# Mutating a minibinder against a Streptomyces resolvase

The surface this binder covers, on the N-terminal domain of a Streptomyces resolvase, is made of helices and adjoining loops. It mixes aliphatic and aromatic side chains with polar groups and several arginines.

Target sequence: MLLGYCRTSTADQNPDHQIDALLRNGVDRDNIHVDGASGAKASRPKLDLVMQLMREGDTLKVTRLDRLSRSVLHLVTLGADLRERGIGLHVIEQGIDTTTPPKLTPDQAELTQQLYGAREKTVQQIADMLNVPRFTVYGHLDRDKTVPRQPKKTAAAKP

The binder has 63 residues and faces the target with three helices.

Starting sequence: NYLYFLFFLVAQLGMSKKALKELYQIAKEQGYSNKTILEVAQEFEDDGYENFVERMEKVMEEQ

All structures and binding effects described here are computed, and none has been measured. Each variant is made from, and compared with, the best design so far, which I call the reference.

## F5E

With F5E, the complex is predicted to form more readily. Phe5, in the binder's first helix, only grazes target Val76 and Phe135, whereas Glu5 rests against target Phe135 and Gly139. A plausible reading is that the ring gains little burial here, while glutamate can pack its methylenes and leave its charge in water.

Contacts also change elsewhere: binder Tyr4 picks up target Tyr138 and binder Phe8 picks up target Arg134, although binder Asp47 loses its salt bridge to that arginine. F5E is carried forward.

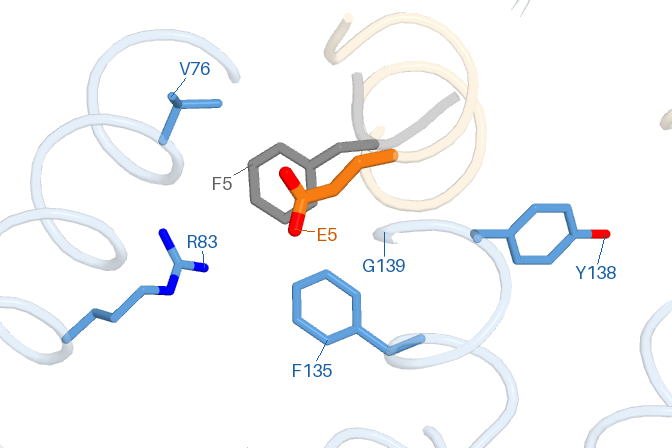
F5E with target Val76, Arg83, Phe135, Tyr138 and Gly139, showing the old side chain in gray, the new one in orange and target residues in blue. The close-ups each come from a single predicted structure, whose polar contacts are dashed; some don't hold up in repeat predictions, and the text doesn't count them.

## A19I and E22D

Per the model, A19I with E22D probably impairs recognition of the target severely. Both sit in the binder's second helix, where Ala19 brushes target Val72, and Glu22 hydrogen-bonds to target Ser71 and the Val72 backbone. The variant cannot be placed reliably on the target. Aspartate may be too short to keep those bonds, or isoleucine may crowd the site. Neither mutation is kept.

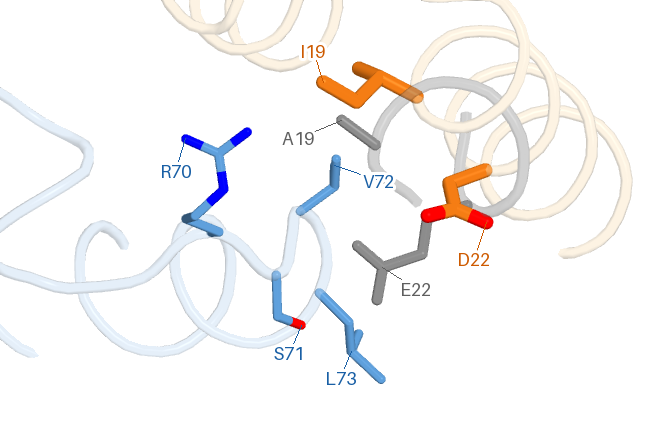
A19I and E22D with target Arg70, Ser71, Val72 and Leu73.

## L6F

The L6F variant's predicted binding underperforms the reference. Leu6, in the binder's first helix, lightly touches target Val72 and Val76, and Phe6 packs more fully against Val76. That looks like a gain, but the salt bridge from binder Glu43 to target Arg143 disappears. Fitting the ring may cost more elsewhere than it earns locally. Leu6 stays.

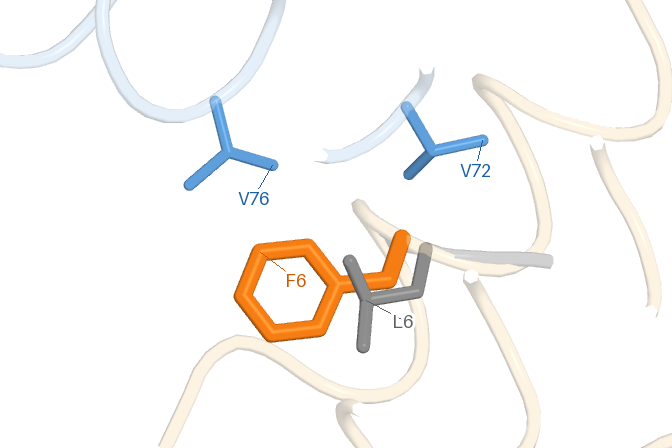
L6F beside target Val72 and Val76.

## F8T

If the binder takes F8T, its complex is expected to form far less readily. Phe8 projects from the binder's first helix into a cluster of target Ile96, Arg134, Phe135 and Tyr138. With threonine, no dependable binding arrangement emerges. A small, β-branched side chain probably cannot fill the space the ring occupies, and it is also less suited to a helix. The reference keeps Phe8.

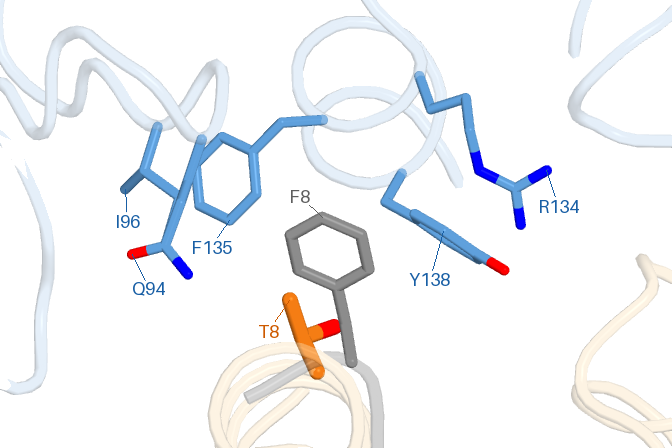
F8T among target Gln94, Ile96, Arg134, Phe135 and Tyr138.

## T36Q

According to the model, T36Q probably impairs recognition. This residue in the binder's third helix lies against target Arg143 as either threonine or glutamine. Elsewhere, binder Leu3 loses target Arg143 and binder Lys18 loses target Ser71, while binder Asp47 gains target Val123. This exchange does not clearly explain the result. Thr36 stays.

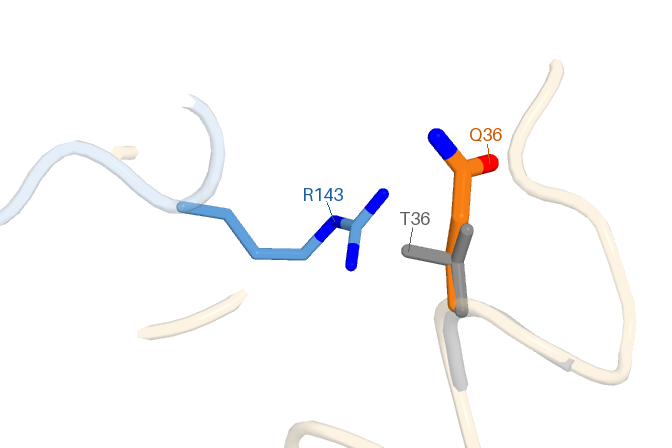
T36Q beside target Arg143, with the old binder laid onto the new pose.

## N1R and Y49Q

In modelled binding, the variant with N1R and Y49Q falls far below the reference. Both are loop positions in the binder: Asn1 skims target Leu141 and Asp142, while Tyr49 packs against and hydrogen-bonds to target Arg134. Neither replacement holds a lasting contact. Aromatic rings pair well with arginine, so losing the tyrosine may matter, but its effect cannot be separated from that of the new positive charge. Both mutations are dropped.

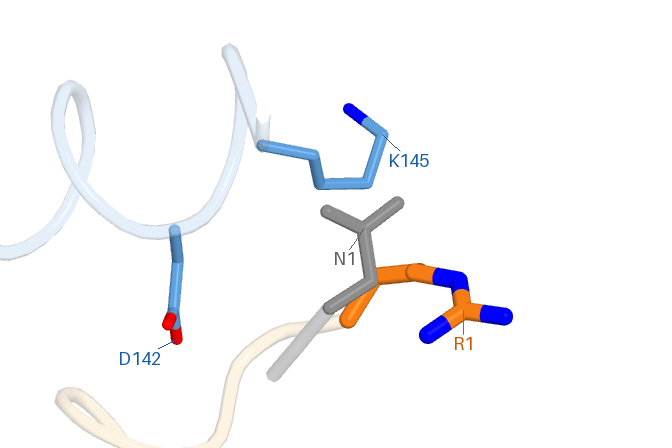
N1R with target Asp142 and Lys145.

## E5M

With E5M, the complex is predicted to form less readily. Binder Met5 still meets target Phe135, but leans on target Tyr138 in place of Gly139. Glutamate has now beaten both phenylalanine and methionine in direct comparisons, which suggests that hydrophobic surface is not what this position needs. Its charge may suit the arginine-rich target, although no salt bridge is seen. Glu5 stays.

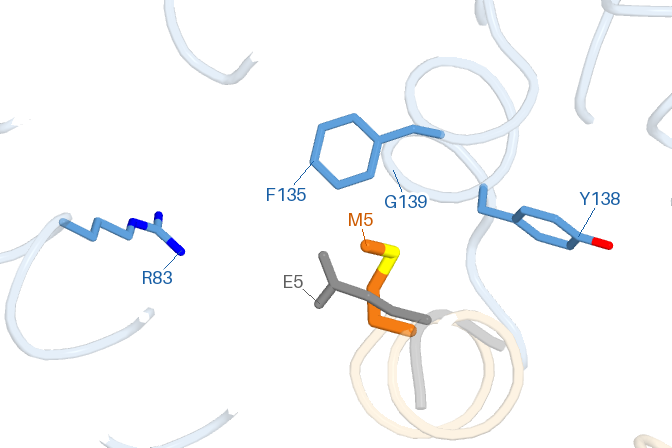
E5M with target Arg83, Phe135, Tyr138 and Gly139.

## E43D and F44W

Per the model, E43D with F44W probably weakens recognition greatly. In the binder's third helix, Glu43 hydrogen-bonds to target Tyr116 and forms a salt bridge with target Arg143. Asp43 keeps the hydrogen bond but pairs with target Arg149 instead. Binder Trp44 retains Phe44's packing against target Tyr138, adds a hydrogen bond to it, and reaches target Arg134.

Meanwhile, binder Tyr4 loses target Tyr116 and binder Phe8 loses target Arg134. The new contacts may therefore come at the expense of the first helix's fit. Neither mutation is kept.

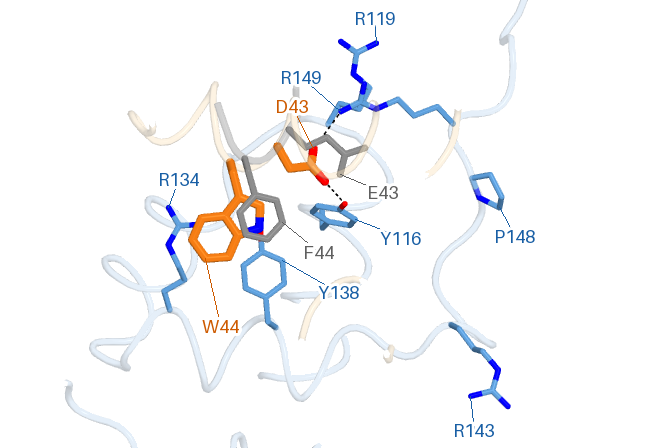
E43D and F44W with target Tyr116, Arg134, Tyr138, Arg143 and Arg149.

## E5W, F8L, Q12M and E43M

The variant combining E5W, F8L, Q12M and E43M badly underperforms the reference in predicted binding. It has no trustworthy bound structure, so only the old contacts can guide us. Methionine cannot reproduce binder Glu43's polar links to target Tyr116 and Arg143. The other mutations put bulk beside target Phe135, remove binder Phe8's ring, and replace binder Gln12, which lies against target Gln94. Any of these could contribute, and all are discarded.

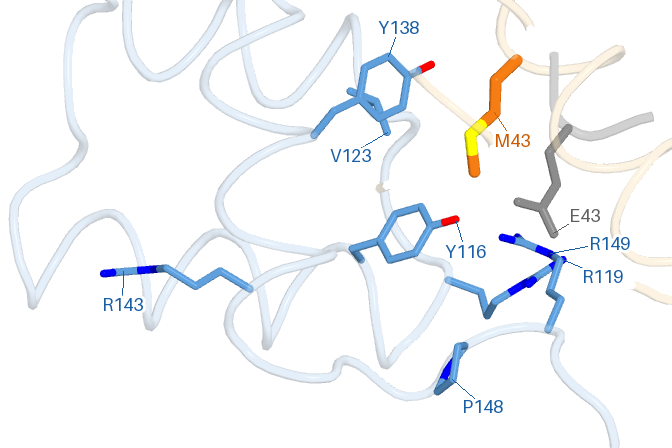
E43M with target Tyr116, Arg119, Tyr138, Arg143 and Arg149.

## Y4L, V10I, K18R and E43Y

If the binder takes Y4L, V10I, K18R and E43Y, its complex is expected to form much less readily. In the reference, binder Tyr4 nestles among target Tyr116, Tyr138, Leu141 and Arg143, binder Val10 grazes target Val72, and binder Lys18 rests on target Ser71. The variant finds no convincing placement. Losing the binder's Tyr4 ring and Glu43 charge looks more disruptive than the two conservative swaps, but that is only an inference. The reference is unchanged.

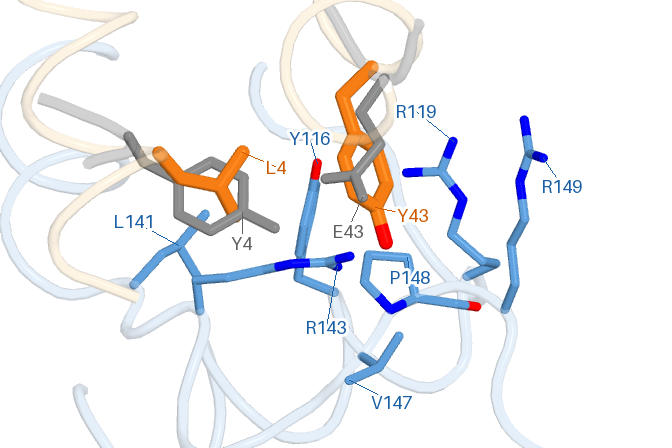
E43Y and Y4L with target Tyr116, Leu141, Arg143 and Arg149, the variant laid onto the earlier design's pose.

## E22W

The model indicates that E22W probably damages recognition severely, and it yields no reliable bound structure. Binder Glu22's carboxylate can accept hydrogen bonds from target Ser71 and the Val72 backbone, where a target helix begins. A bulky indole cannot do that job. This isolates position 22 as sensitive and fits the earlier loss with aspartate, if both reach and chemistry matter. Glu22 stays.

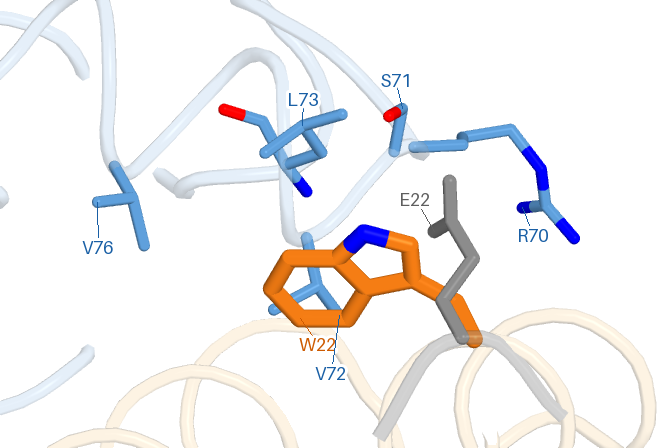
E22W with target Arg70, Ser71, Val72, Leu73 and Val76, the variant laid onto the earlier design's pose.

## E5D, F8H, Q12A and E43K

With E5D, F8H, Q12A and E43K together, computed binding trails the reference by a wide margin. The variant's position on the target is uncertain. Binder Lys43 would bring a positive charge toward target Arg143, and binder His8 offers a smaller, more polar ring to target Ile96 and Phe135. The side chains at binder positions 5 and 12 also become shorter. No single cause can be assigned, and none of these mutations is kept.

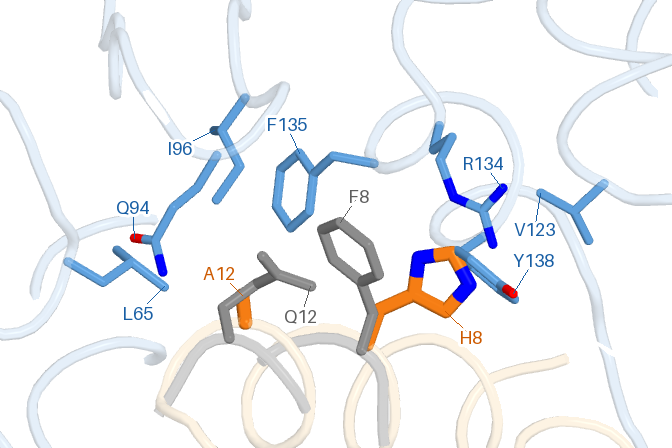
F8H and Q12A with target Leu65, Gln94, Ile96, Arg134, Phe135 and Tyr138, the variant laid onto the earlier design's pose.

## D47S

With D47S, the complex is predicted to form far less readily. Asp47, in the binder's third helix, hydrogen-bonds to target Tyr138, whereas Ser47 makes no persistent contact. Binder Tyr4 also loses target Arg143, and binder Glu5 loses target Phe135. Serine probably lacks the reach and charge to hold this part of the interface in place. Asp47 stays.

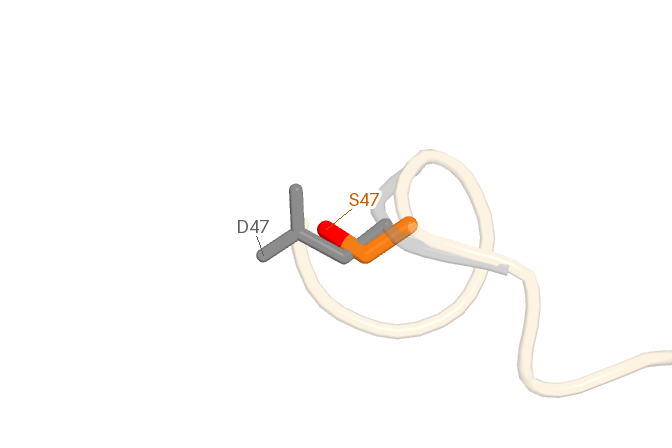
D47S with the old binder laid onto the new pose and no target residue close enough to draw.

## Y4V

Per the model, Y4V probably impairs recognition sharply. Binder Tyr4 spans target Tyr116, Tyr138, Leu141 and Arg143, but Val4 reaches only Tyr138. The binder shifts, its Glu5 leaving target Phe135 and its Phe8 leaving target Arg134. The large ring seems to seat the first helix, which would also fit the loss in the variant containing Y4L. Tyr4 stays.

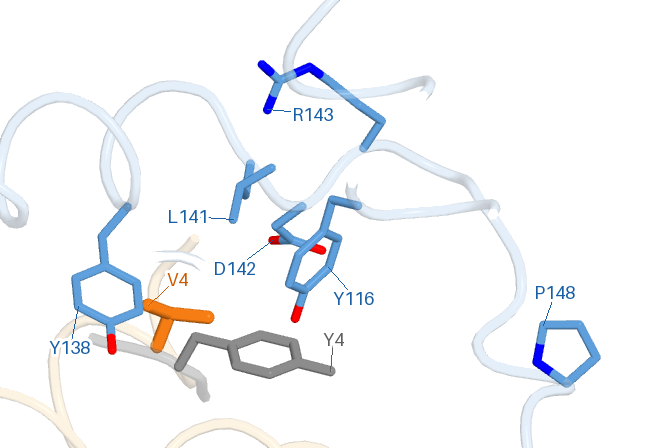
Y4V among target Tyr116, Tyr138, Leu141 and Arg143.

## N1S and V10A

The variant with N1S and V10A outperforms the reference in predicted binding. Where binder Asn1 only skims the surface, the backbone of Ser1 hydrogen-bonds to the backbone of target Tyr138, Gly139 and Leu141, and its side chain also bonds to the Leu141 backbone. Binder Ala10 grazes target Val72 just as valine does.

The binder's N terminus appears to cap the end of a target helix, a reasonable source of the gain. However, binder Leu13 also gains target Val72, and binder Glu22 and Ile26 gain target Leu73, so the smaller alanine may help too. Both mutations are carried forward.

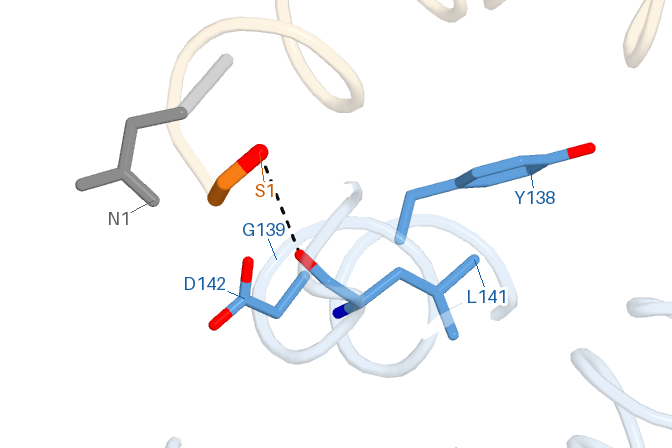
N1S with target Tyr138, Gly139, Leu141 and Asp142.

## Y2N, F8Y, Y49F and E50P

If the binder takes Y2N, F8Y, Y49F and E50P, its complex is expected to form more readily. Binder Tyr2 hardly meets target Val76, whereas Asn2 hydrogen-bonds to the backbone of target Tyr138, Gly139 and Leu141, taking over from the binder's Ser1 backbone. Binder Tyr8 keeps the packing of Phe8 and adds a hydrogen bond to the backbone of target Gln94, as its new hydroxyl allows.

Binder Phe49 lies against target Arg134, which Tyr49 only brushes in the current reference. Binder position 50 has no stable target contact as either glutamate or proline. The new hydrogen bonds are an appealing explanation, but no mutation is tested alone. All four are carried forward.

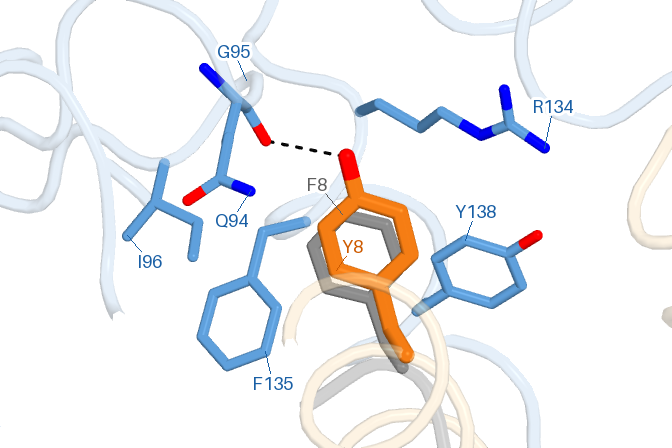
F8Y with target Gln94, Gly95, Ile96, Arg134, Phe135 and Tyr138.

## E39D

According to the model, E39D probably leaves recognition about the same. Both Glu39 and Asp39, in the binder's third helix, form a salt bridge with target Arg143, so this site seems to accept an acid of either length. The reference keeps Glu39.

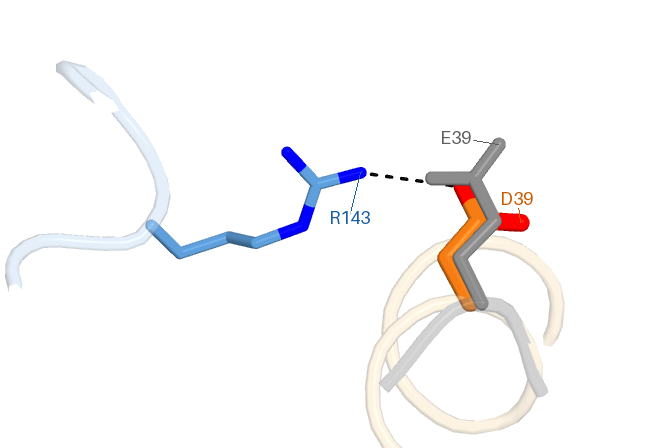
E39D beside target Arg143.

## The resulting design

The best design carries N1S, Y2N, F5E, F8Y, V10A, Y49F and E50P. Its predicted binding is far better than that of the starting design, and its interface is modelled with confidence.

Final sequence: SNLYELFYLAAQLGMSKKALKELYQIAKEQGYSNKTILEVAQEFEDDGFPNFVERMEKVMEEQ

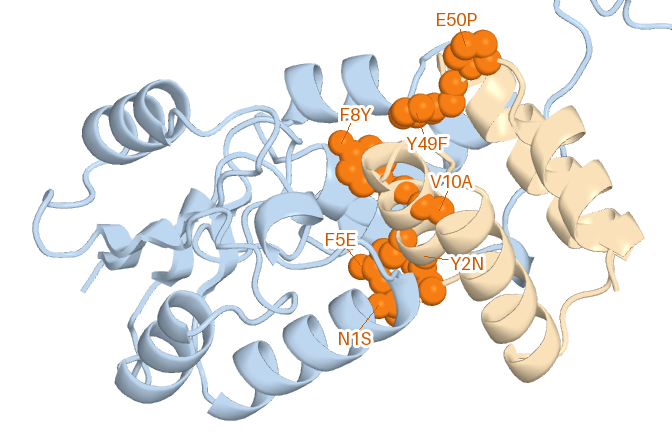
The whole final complex, with the target in pale blue, the binder in pale orange and side chains that differ from the start as orange spheres.

## What this target wants from a binder

The predictions favor two aromatic anchors on the binder's first helix: Tyr4 against target Tyr116, Tyr138, Leu141 and Arg143, and Tyr8 or Phe8 against target Ile96, Arg134, Phe135 and Tyr138. Between them, glutamate at position 5 fares better than phenylalanine or methionine.

They also favor well-placed acids. Single mutations support binder Glu22, by target Ser71 and the adjoining backbone, and binder Asp47, whose partners vary between models. Binder Glu43, linking target Tyr116 and Arg143, looks worth keeping, though it is only ever changed alongside other residues. Binder position 39 accepts either acid. On the evidence of combined mutations, the predictions also lean toward small polar N-terminal residues that can bond to the target backbone from Tyr138 to Leu141, alanine at binder position 10, and a ring at binder position 49.

The changes they disfavor are shrinking either anchor, replacing the acids at binder positions 22 and 47, and enlarging binder Leu6 to phenylalanine or Thr36 to glutamine. Extra local packing can accompany weaker predicted binding, so judge each mutation by what happens across the whole interface.